Mutating an antibody against a Vibrio HPt domain-containing protein

A surface that mixes greasy side chains with acidic ones poses an awkward chemical problem: a binder must cover the first kind without stranding the charges of the second. The largely helical site studied here, on an HPt domain-containing protein from Vibrio, was such a surface. All structures and binding outcomes below were predicted by modelling, and none was measured.

Target sequence: MLDFNTIKAMVDNDEDVIMVLLATYLEDYGDCVDKITTLVESHDWHELFLFSHSLKGTLKIIGENSVTQRLENIEHAARQNQAPLNEDLEHAKSELAAIQSQIQHYLANENAYE

Starting antibody Fv: VH: QVQLQESGPGLVKPSETLSLTCTVSGGSVNSEGQYWGWIRQPPGKGLEWIGSIYLGGRTRYNPSLKSRVTISVDTSKNQFSLKMNSMTAADTAVYYCARVSGSLEGGDSDYFYITFEYWGQGTLVTVSS VL: QSALTQPPSVSGAPGQRVAISCTGSSANIGGGYAVHWYQQLPRTAPKLLIYGNNKRPSGVPDRFSGSQSGTSASLVITGLQPEDEADYFCQSSDNSLLTQVFGTGTKVTVL

Predicted structure:
């Protein structure tokens, strides 16, 4: 889950930067749960490694500290050409979906209030 | 492929207001994650960022120009615009519109940054007394 | 707003290496904002050449490379070609992610 107080502190409460940052995340990663699911189902371990590594780094930019640990485990398994643990996959997908909902809600409220 | 085209007067008198329009084709001016900007270049000189319009109509301007500049979007015409008041000879330049892109770099580099991805061909605006 | 500082010109013979510096401050490059480079061929609009300090868009030859350290960045052209004769500009965010600044520009001359 994202901590918006941490994000606001990171950008010195610049709401315009927060809006652009979060909108960029949705543009680039709004389908990340589906992408992870597809890559695991197709056993595409090299692409899963690259995607998990990139997504982990991007979430760190926005101050996320929970799902990034799951993505690290997924990334390590994929690097070894092995399927990730089901526990890590299920927790990562659940947390990523919640993060997307948090961001969508935040953007909808800020656009409505200008 | 998105294309940008500047239009407006090539000649403006001192103290008057410049009004330029950029027409977007091959995409929507209202596309999510896509922003719009104006950059100018005096003849034989460098590039100067004028301003950009971001999500929700949020604008940022070059601090040296801020008091004279307005950027806006017209979604019904698929256009965005620049207005610059109180023109002087120092404002003679080629004016470019551009698509502004935000990027998140994950992996080994953890950056968020803004680039000018696509540019119009530019239009010369001369301020002549 | 202070421009990022670049040398006005650099030159090299075909096949040589040239480097272009871009010097900023703690408000931009030194504040963790990435550096981007644009190539402007004669009588044309600028084109994105390097982004995110060191990345090339599709279609940009690998003889173009970028780097960043401290408050400065560098664009390097190896194997200089006649078609590389152009003006080169750096760009970064300044005091805020959403506020941009360009460098003063560098003319590259191929001898």
């Amino acid at each position: 889950m994202l901590d918006f107080n941490t994000i606001k502190a990171m950008v010195d409460n610049d709401e315009d930067v927060i809006m652009v940052l979060l909108a960029t995340y949705l543009e680039d990663y709004g389908d990340c749960v589906d992408k992870i699911t597809t890559l695991v189902e197709s056993h595409d371990w090299h692409e899963l490694f690259l995607f998990s590594h990139s997504l982990k780094g991007t979430l760190k930019i926005i101050g996320e500290n929970s799902v990034t640990q799951r993505l690290e485990n997924i990334e390590h398994a994929a690097r070894q050409n092995q399927a990730p643990l089901n526990e890590d996959l299920e927790h990562a997908k659940s947390e990523l979906a919640a993060i997307q909902s948090q961001i969508q809600h935040y953007l909808a409220n800020e656009n409505a209030y200008e | 492929q998105v294309q940008l085209q500047e239009s407006g007067p090539g000649l403006v008198k001192p103290s008057e207001t410049l009004s330029l329009t950029c027409t977007v084709s091959g995409g929507s001016v209202n596309s999510e994650g896509q922003y719009w900007g104006w950059i100018r270049q005096p003849p034989g000189k460098g590039l100067e960022w004028i301003g950009s319009i971001y999500l929700g109509g949020r604008t940022r301007y070059n601090p040296s120009l801020k008091s004279r500049v307005t950027i806006s979007v017209d979604t019904s015409k698929n256009q965005f615009s620049l207005k610059m008041n109180s023109m002087t000879a120092a404002d003679t330049a080629v004016y470019y519109c551009a698509r502004v892109s935000g990027s998140l770099e994950g992996g080994d580099s953890d950056y968020f940054y803004i680039t000018f991805e696509y540019w119009g061909q530019g239009t010369l605006v001369t301020v002549s007394s | 707003q202070s421009a990022l500082t670049q040398p006005p010109s650099v030159s090299g013979a075909p096949g040589q290496r040239v480097a272009i510096s871009c010097t900023g401050s703690s408000a931009n490059i030194g504040g963790g904002y990435a550096v981007h480079w644009y190539q402007q061929l004669p009588r044309t609009a600028p084109k994105l050449l390097i982004y995110g300090n060191n990345k090339r868009p599709s279609g940009v030859p690998d003889r173009f490379s970028g780097s960043q350290s401290g408050t400065s960045a560098s664009l390097v052209i190896t194997g200089l070609q006649p078609e590389d004769e152009a003006d080169y500009f750096c760009q970064s965010s300044d005091n805020s992610l959403l506020t941009q600044v360009f460098g003063t520009g560098t003319k590259v001359t191929v001898l």

Antibody residues are marked HC (heavy chain) or LC (light chain) and numbered sequentially along each chain; unmarked residues belong to the target. Each round mutated the reference, the best design up to that point.

Round 1. HC F112L + LC S96F changed a CDR-H3 ring that lay against V20, L21 and T24, and a CDR-L3 serine that grazed D14 and V17. Predicted affinity fell sharply, and the pair was discarded. The variant could not be placed reliably on the target. A smaller side chain on the hydrophobic patch or a bulky ring beside D14 could have been responsible.

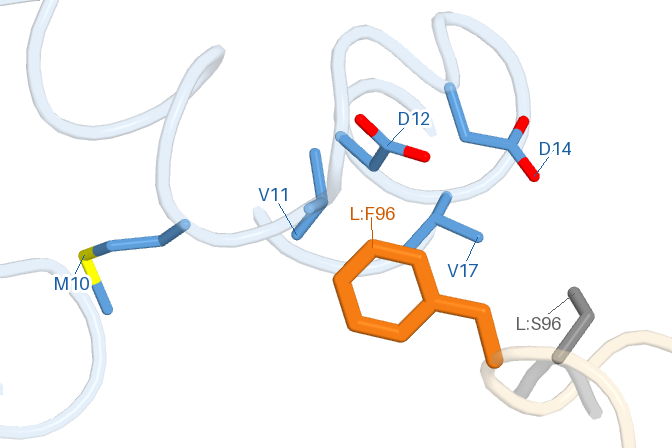
LC S96F, overlaid on the reference pose near D14 and V17, with the old side chain gray, the new one orange and target residues blue. In every panel, a dashed line is a polar contact in that particular model; only those that persist from model to model count as bonds in the text.

Round 2. HC G33T + HC Y111S replaced a CDR-H1 glycine with no lasting contact and a CDR-H3 tyrosine that brushed I61. The pair was expected to enhance affinity and became the reference. HC T33 rested against E27 and hydrogen-bonded to it, HC S111 still only brushed I61, and HC D110 gained contact with G57. A hydroxyl suits a carboxylate, though the threonine's contribution was not isolated.

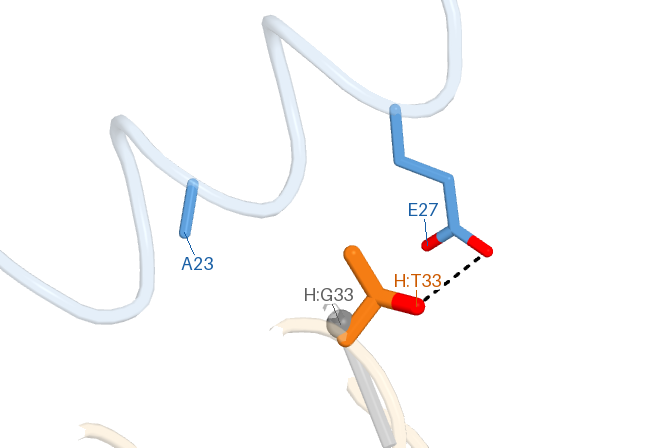
HC G33T beside A23 and E27.

Round 3. HC R60Y + LC L97D altered a CDR-H2 arginine that formed salt bridges with D14 and D16, and a CDR-L3 leucine that covered V17. The model judged this variant far less likely to bind, so it was dropped. No dependable pose emerged. Removing a positive charge and adding a negative one near acidic residues was plausibly costly, as was giving up the cover on V17.

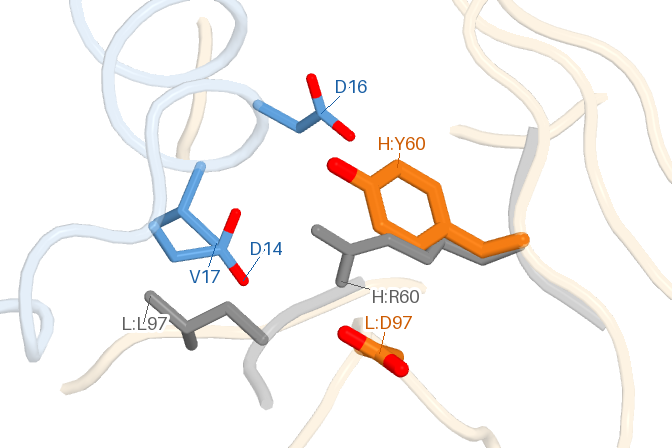
HC R60Y + LC L97D, overlaid on the reference pose near D14, D16 and V17.

Round 4. In HC R58K + HC G102F, the original arginine touched D16, M19 and E114, pairing its charge with D16, while the glycine skimmed T24. Predicted affinity was essentially unchanged, and the reference stood. HC K58 still touched D16 but paired with E114. HC F102 reached V20, L21 and T24, and LC S96 hydrogen-bonded to D14. However, HC Y54 lost V20, and HC F112 traded V20 and T24 for I61. The new ring seemingly took over surface that was already covered.

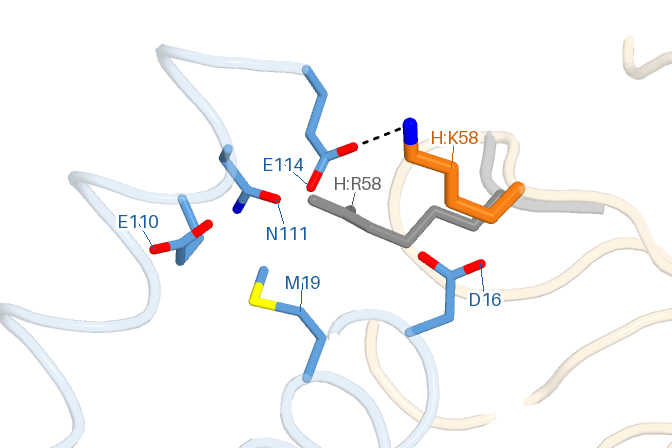
HC R58K among D16, M19 and E114.

Round 5. HC R60N + HC G102Y revisited the arginine bridging D14 and D16 and the glycine near T24. The result was expected to be a much weaker binder and was set aside. HC N60 made no lasting contact, and HC R58 lost its packing against D16 and M19, as did HC D110 against G57. HC Y102 met V20 and HC Y54 hydrogen-bonded to D16. Since a ring at HC 102 had been tolerated in round 4, the missing salt bridges were the likelier cause.

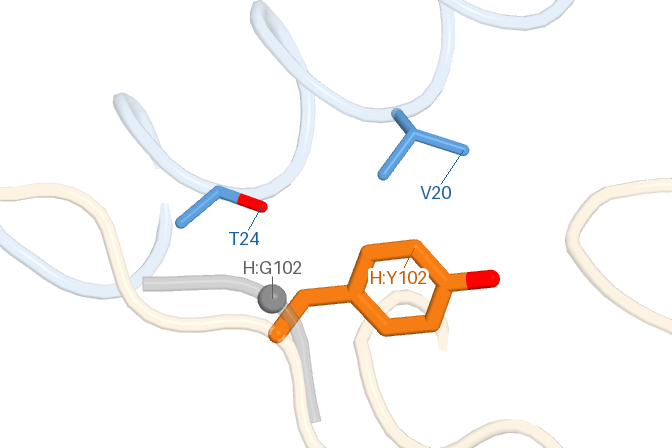
HC G102Y near V20 and T24.

Round 6. HC Y35L + LC L97W exchanged the side chains resting on V20 and V17, respectively. This was predicted to be very harmful, and neither was kept. Both replacements still touched the same valines, and only the contact between HC D110 and G57 disappeared, which hardly explains so large a drop.

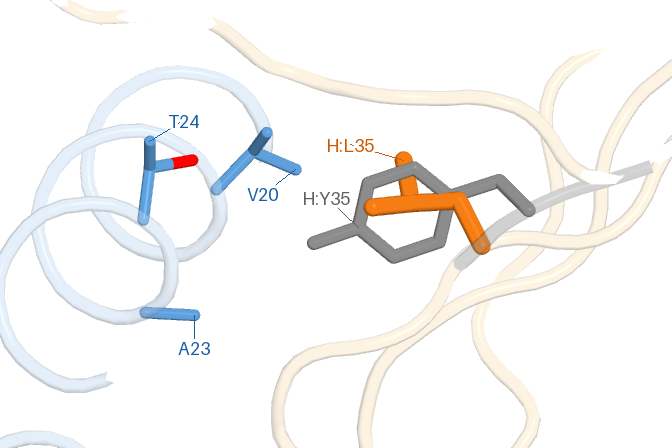
HC Y35L facing V20, A23 and T24.

Round 7. HC L55G + HC G107P changed a CDR-H2 leucine lying against M19 and a CDR-H3 glycine hovering by H53, S54 and G57. Predicted affinity decreased steeply, leaving the reference in place. HC G55 merely grazed N111. HC P107 settled against H53 and G57, but HC D110 lost G57 and I61. Uncovering M19 may have hurt, and proline's rigid backbone may have reshaped the loop.

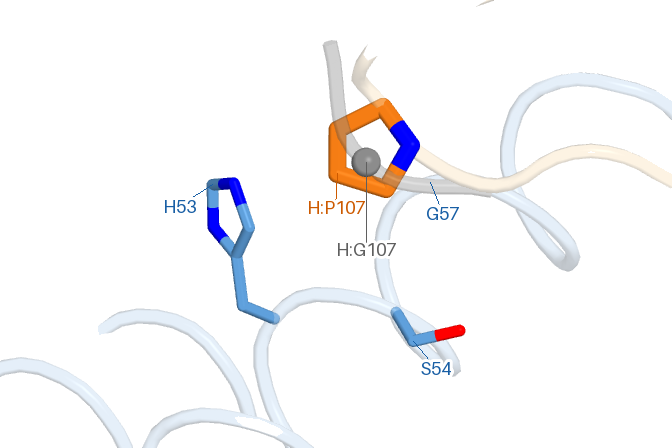
HC G107P next to H53, S54 and G57.

Round 8. HC G56R + HC S103T replaced a CDR-H2 glycine that skimmed N111 and E114, and a CDR-H3 serine that skimmed T24. By the model, this design was more likely to bind, and it took over as the reference. HC R56 lay along M19 and L107 and hydrogen-bonded to the L107 backbone, while HC L55 added V20. Arginine offers both a greasy stem and a hydrogen-bonding tip. It probably mattered more than HC T103, which had no stable contact, but the two were not separated.

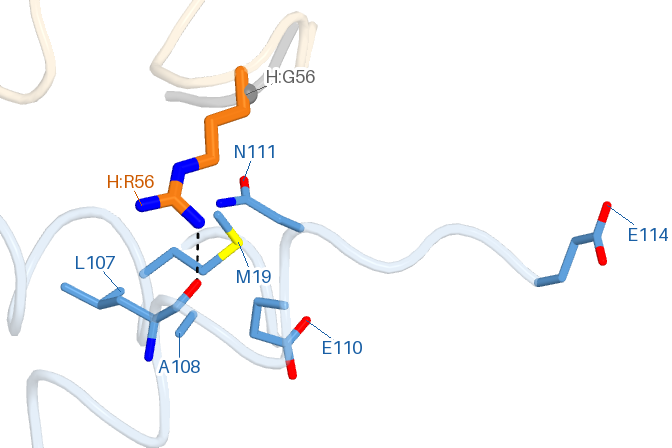
HC G56R near M19, L107 and E110.

Round 9. HC L55I + HC R58K altered the leucine on M19 and V20 and the arginine that now touched D16 and M19 and formed salt bridges with D16 and E110. The pair was predicted to be harmless but no improvement, so it was not adopted. HC I55 preserved the leucine's contacts, HC K58 kept only its packing against D16, and HC Y54 lost V20. Retaining hydrophobic bulk and positive charge may have sufficed.

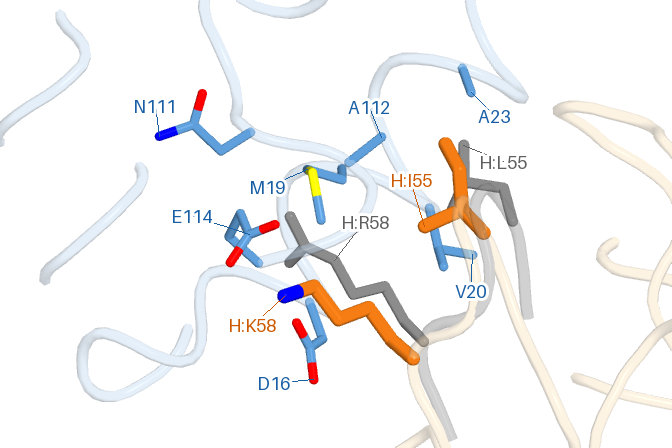
HC L55I + HC R58K around D16, M19 and V20.

Round 10. HC L55K + HC D110L changed that same leucine on M19 and V20, along with the CDR-H3 aspartate against G57 and I61. The mutations were expected to reduce affinity greatly and were rejected. HC K55 held M19 but not V20, and HC L110 found no lasting partner. Lysine's charge probably suited the greasy spot poorly, and leucine gained nothing from being hydrophobic near I61.

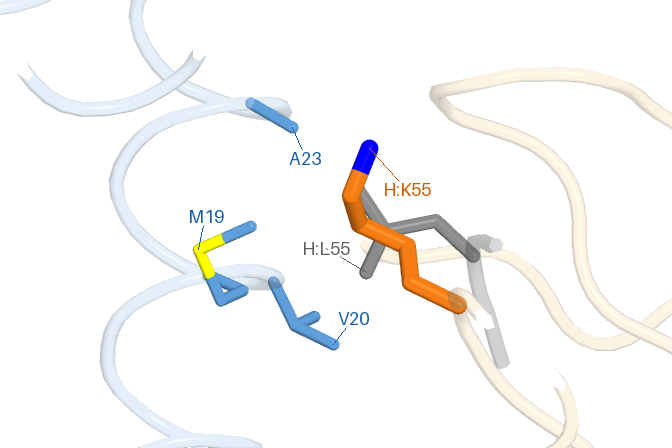
HC L55K by M19, V20 and A23.

Round 11. HC G102A + HC D110Q again changed the glycine skimming T24 and the aspartate against G57 and I61. Predicted affinity increased, and both entered the reference. The contacts scarcely differed: HC A102 brushed V20 and T24, and HC Q110 kept G57 and I61. Shedding a negative charge near an acidic target while staying polar, or steadying the loop with alanine, might account for the gain.

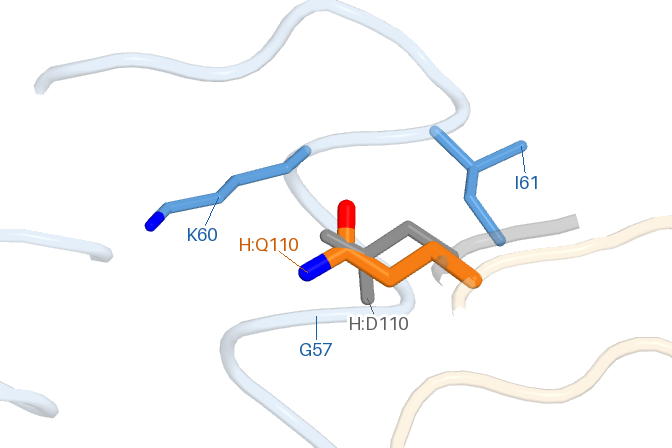
HC D110Q beside G57, K60 and I61.

Round 12. HC Y35T + HC L104V shortened the tyrosine on V20 and a CDR-H3 leucine nestled among L21, T24, Y25, T58 and I61. A far weaker binder was predicted, so the reference remained. HC T35 lost steady contact, HC V104 no longer reached Y25 or I61, and HC F112 lost T24. Both new side chains appeared too short for their places.

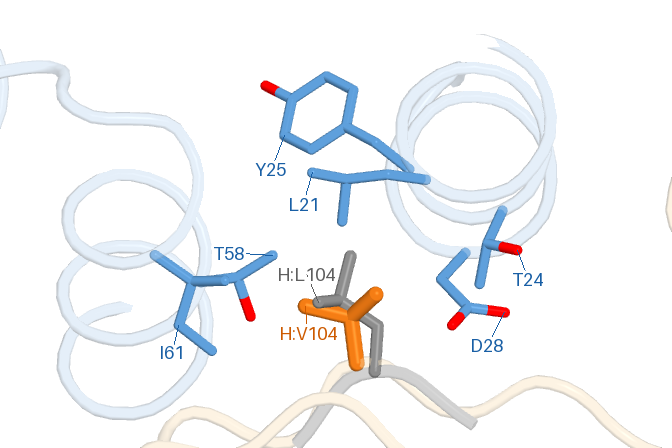
HC L104V among L21, T24, Y25, T58 and I61.

Round 13. HC Y35K + LC L98F replaced the tyrosine on V20 and a CDR-L3 leucine spanning D16, V17 and V20. The model made this variant less likely to bind, and it was left behind. LC F98 kept the leucine's partners, but HC K35 only grazed V20. HC L55 also lost V20, HC R56 lost M19, and LC S96 lost a hydrogen bond to D14. Poorer coverage of the hydrophobic patch was a plausible cause.

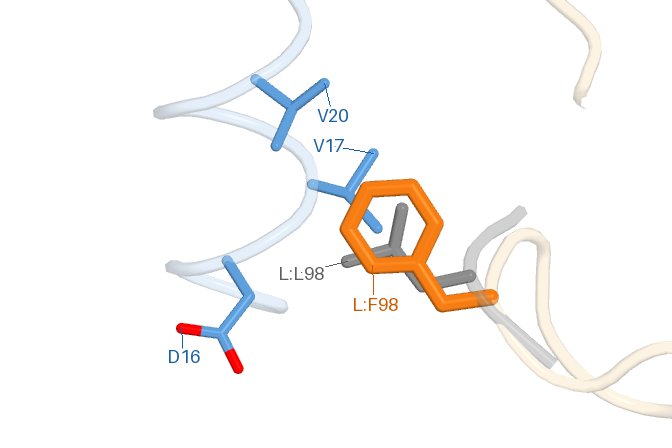
LC L98F against D16, V17 and V20.

Round 14. HC Y54F + HC G106L changed a CDR-H2 tyrosine on V20 and a CDR-H3 glycine close to H53, S54, G57 and T58. They were expected to reduce affinity and were not retained. HC F54 kept V20, HC L106 met G57, and HC S111 gained I61. Yet HC D108 lost its hydrogen bond to H53, HC Q110 lost G57, and HC R58 lost its salt bridge with E110. The leucine may have crowded the loop, although the missing tyrosine hydroxyl could also have mattered.

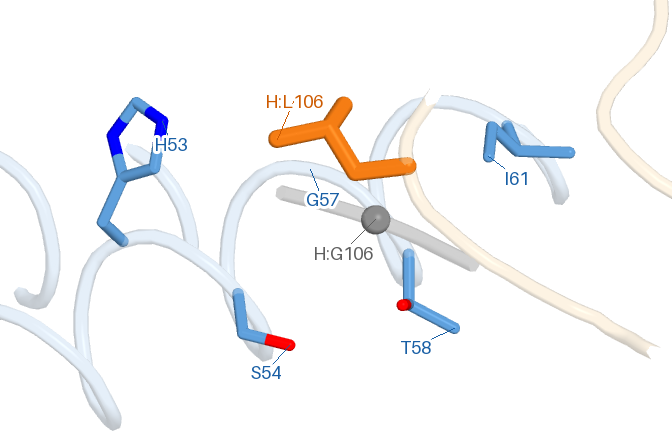
HC G106L near H53, S54, G57 and T58.

The best design came from round 11 and carried HC G33T + HC G56R + HC G102A + HC S103T + HC D110Q + HC Y111S. It had a confidently modelled interface and was predicted to bind far better than the starting antibody.

Final design: VH: QVQLQESGPGLVKPSETLSLTCTVSGGSVNSETQYWGWIRQPPGKGLEWIGSIYLRGRTRYNPSLKSRVTISVDTSKNQFSLKMNSMTAADTAVYYCARVSATLEGGDSQSFYITFEYWGQGTLVTVSS VL: QSALTQPPSVSGAPGQRVAISCTGSSANIGGGYAVHWYQQLPRTAPKLLIYGNNKRPSGVPDRFSGSQSGTSASLVITGLQPEDEADYFCQSSDNSLLTQVFGTGTKVTVL

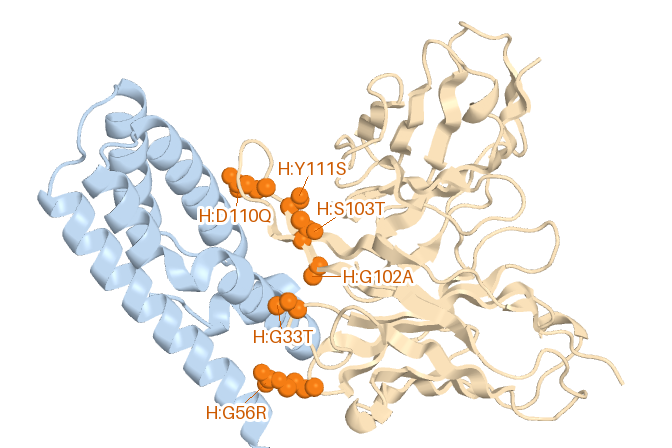
The final complex, with the target pale blue, the antibody pale orange and the mutated side chains as orange spheres.

For this target, the predictions favored well-fitted hydrophobic cover with polar groups around it. HC Y35, HC Y54, HC L55, HC F112, LC L97 and LC L98 covered the patch from V17 to T24, with isoleucine tolerated at HC 55, and HC L104 reached across to Y25 and I61. Positive side chains suited the acidic edge: arginine at HC 60 for D14 and D16, and arginine or lysine at HC 58. The favored designs also placed threonine at HC 33 by E27, arginine at HC 56 along M19 and L107, and glutamine at HC 110 by G57 and I61, while keeping HC D108 bonded to H53. Because mutations came in pairs, single-position lessons remain inferences. With that caution, the predictions argued against replacing HC R60 or HC Y35, shrinking or charging the hydrophobic contacts, and putting larger residues in place of HC G106 or HC G107.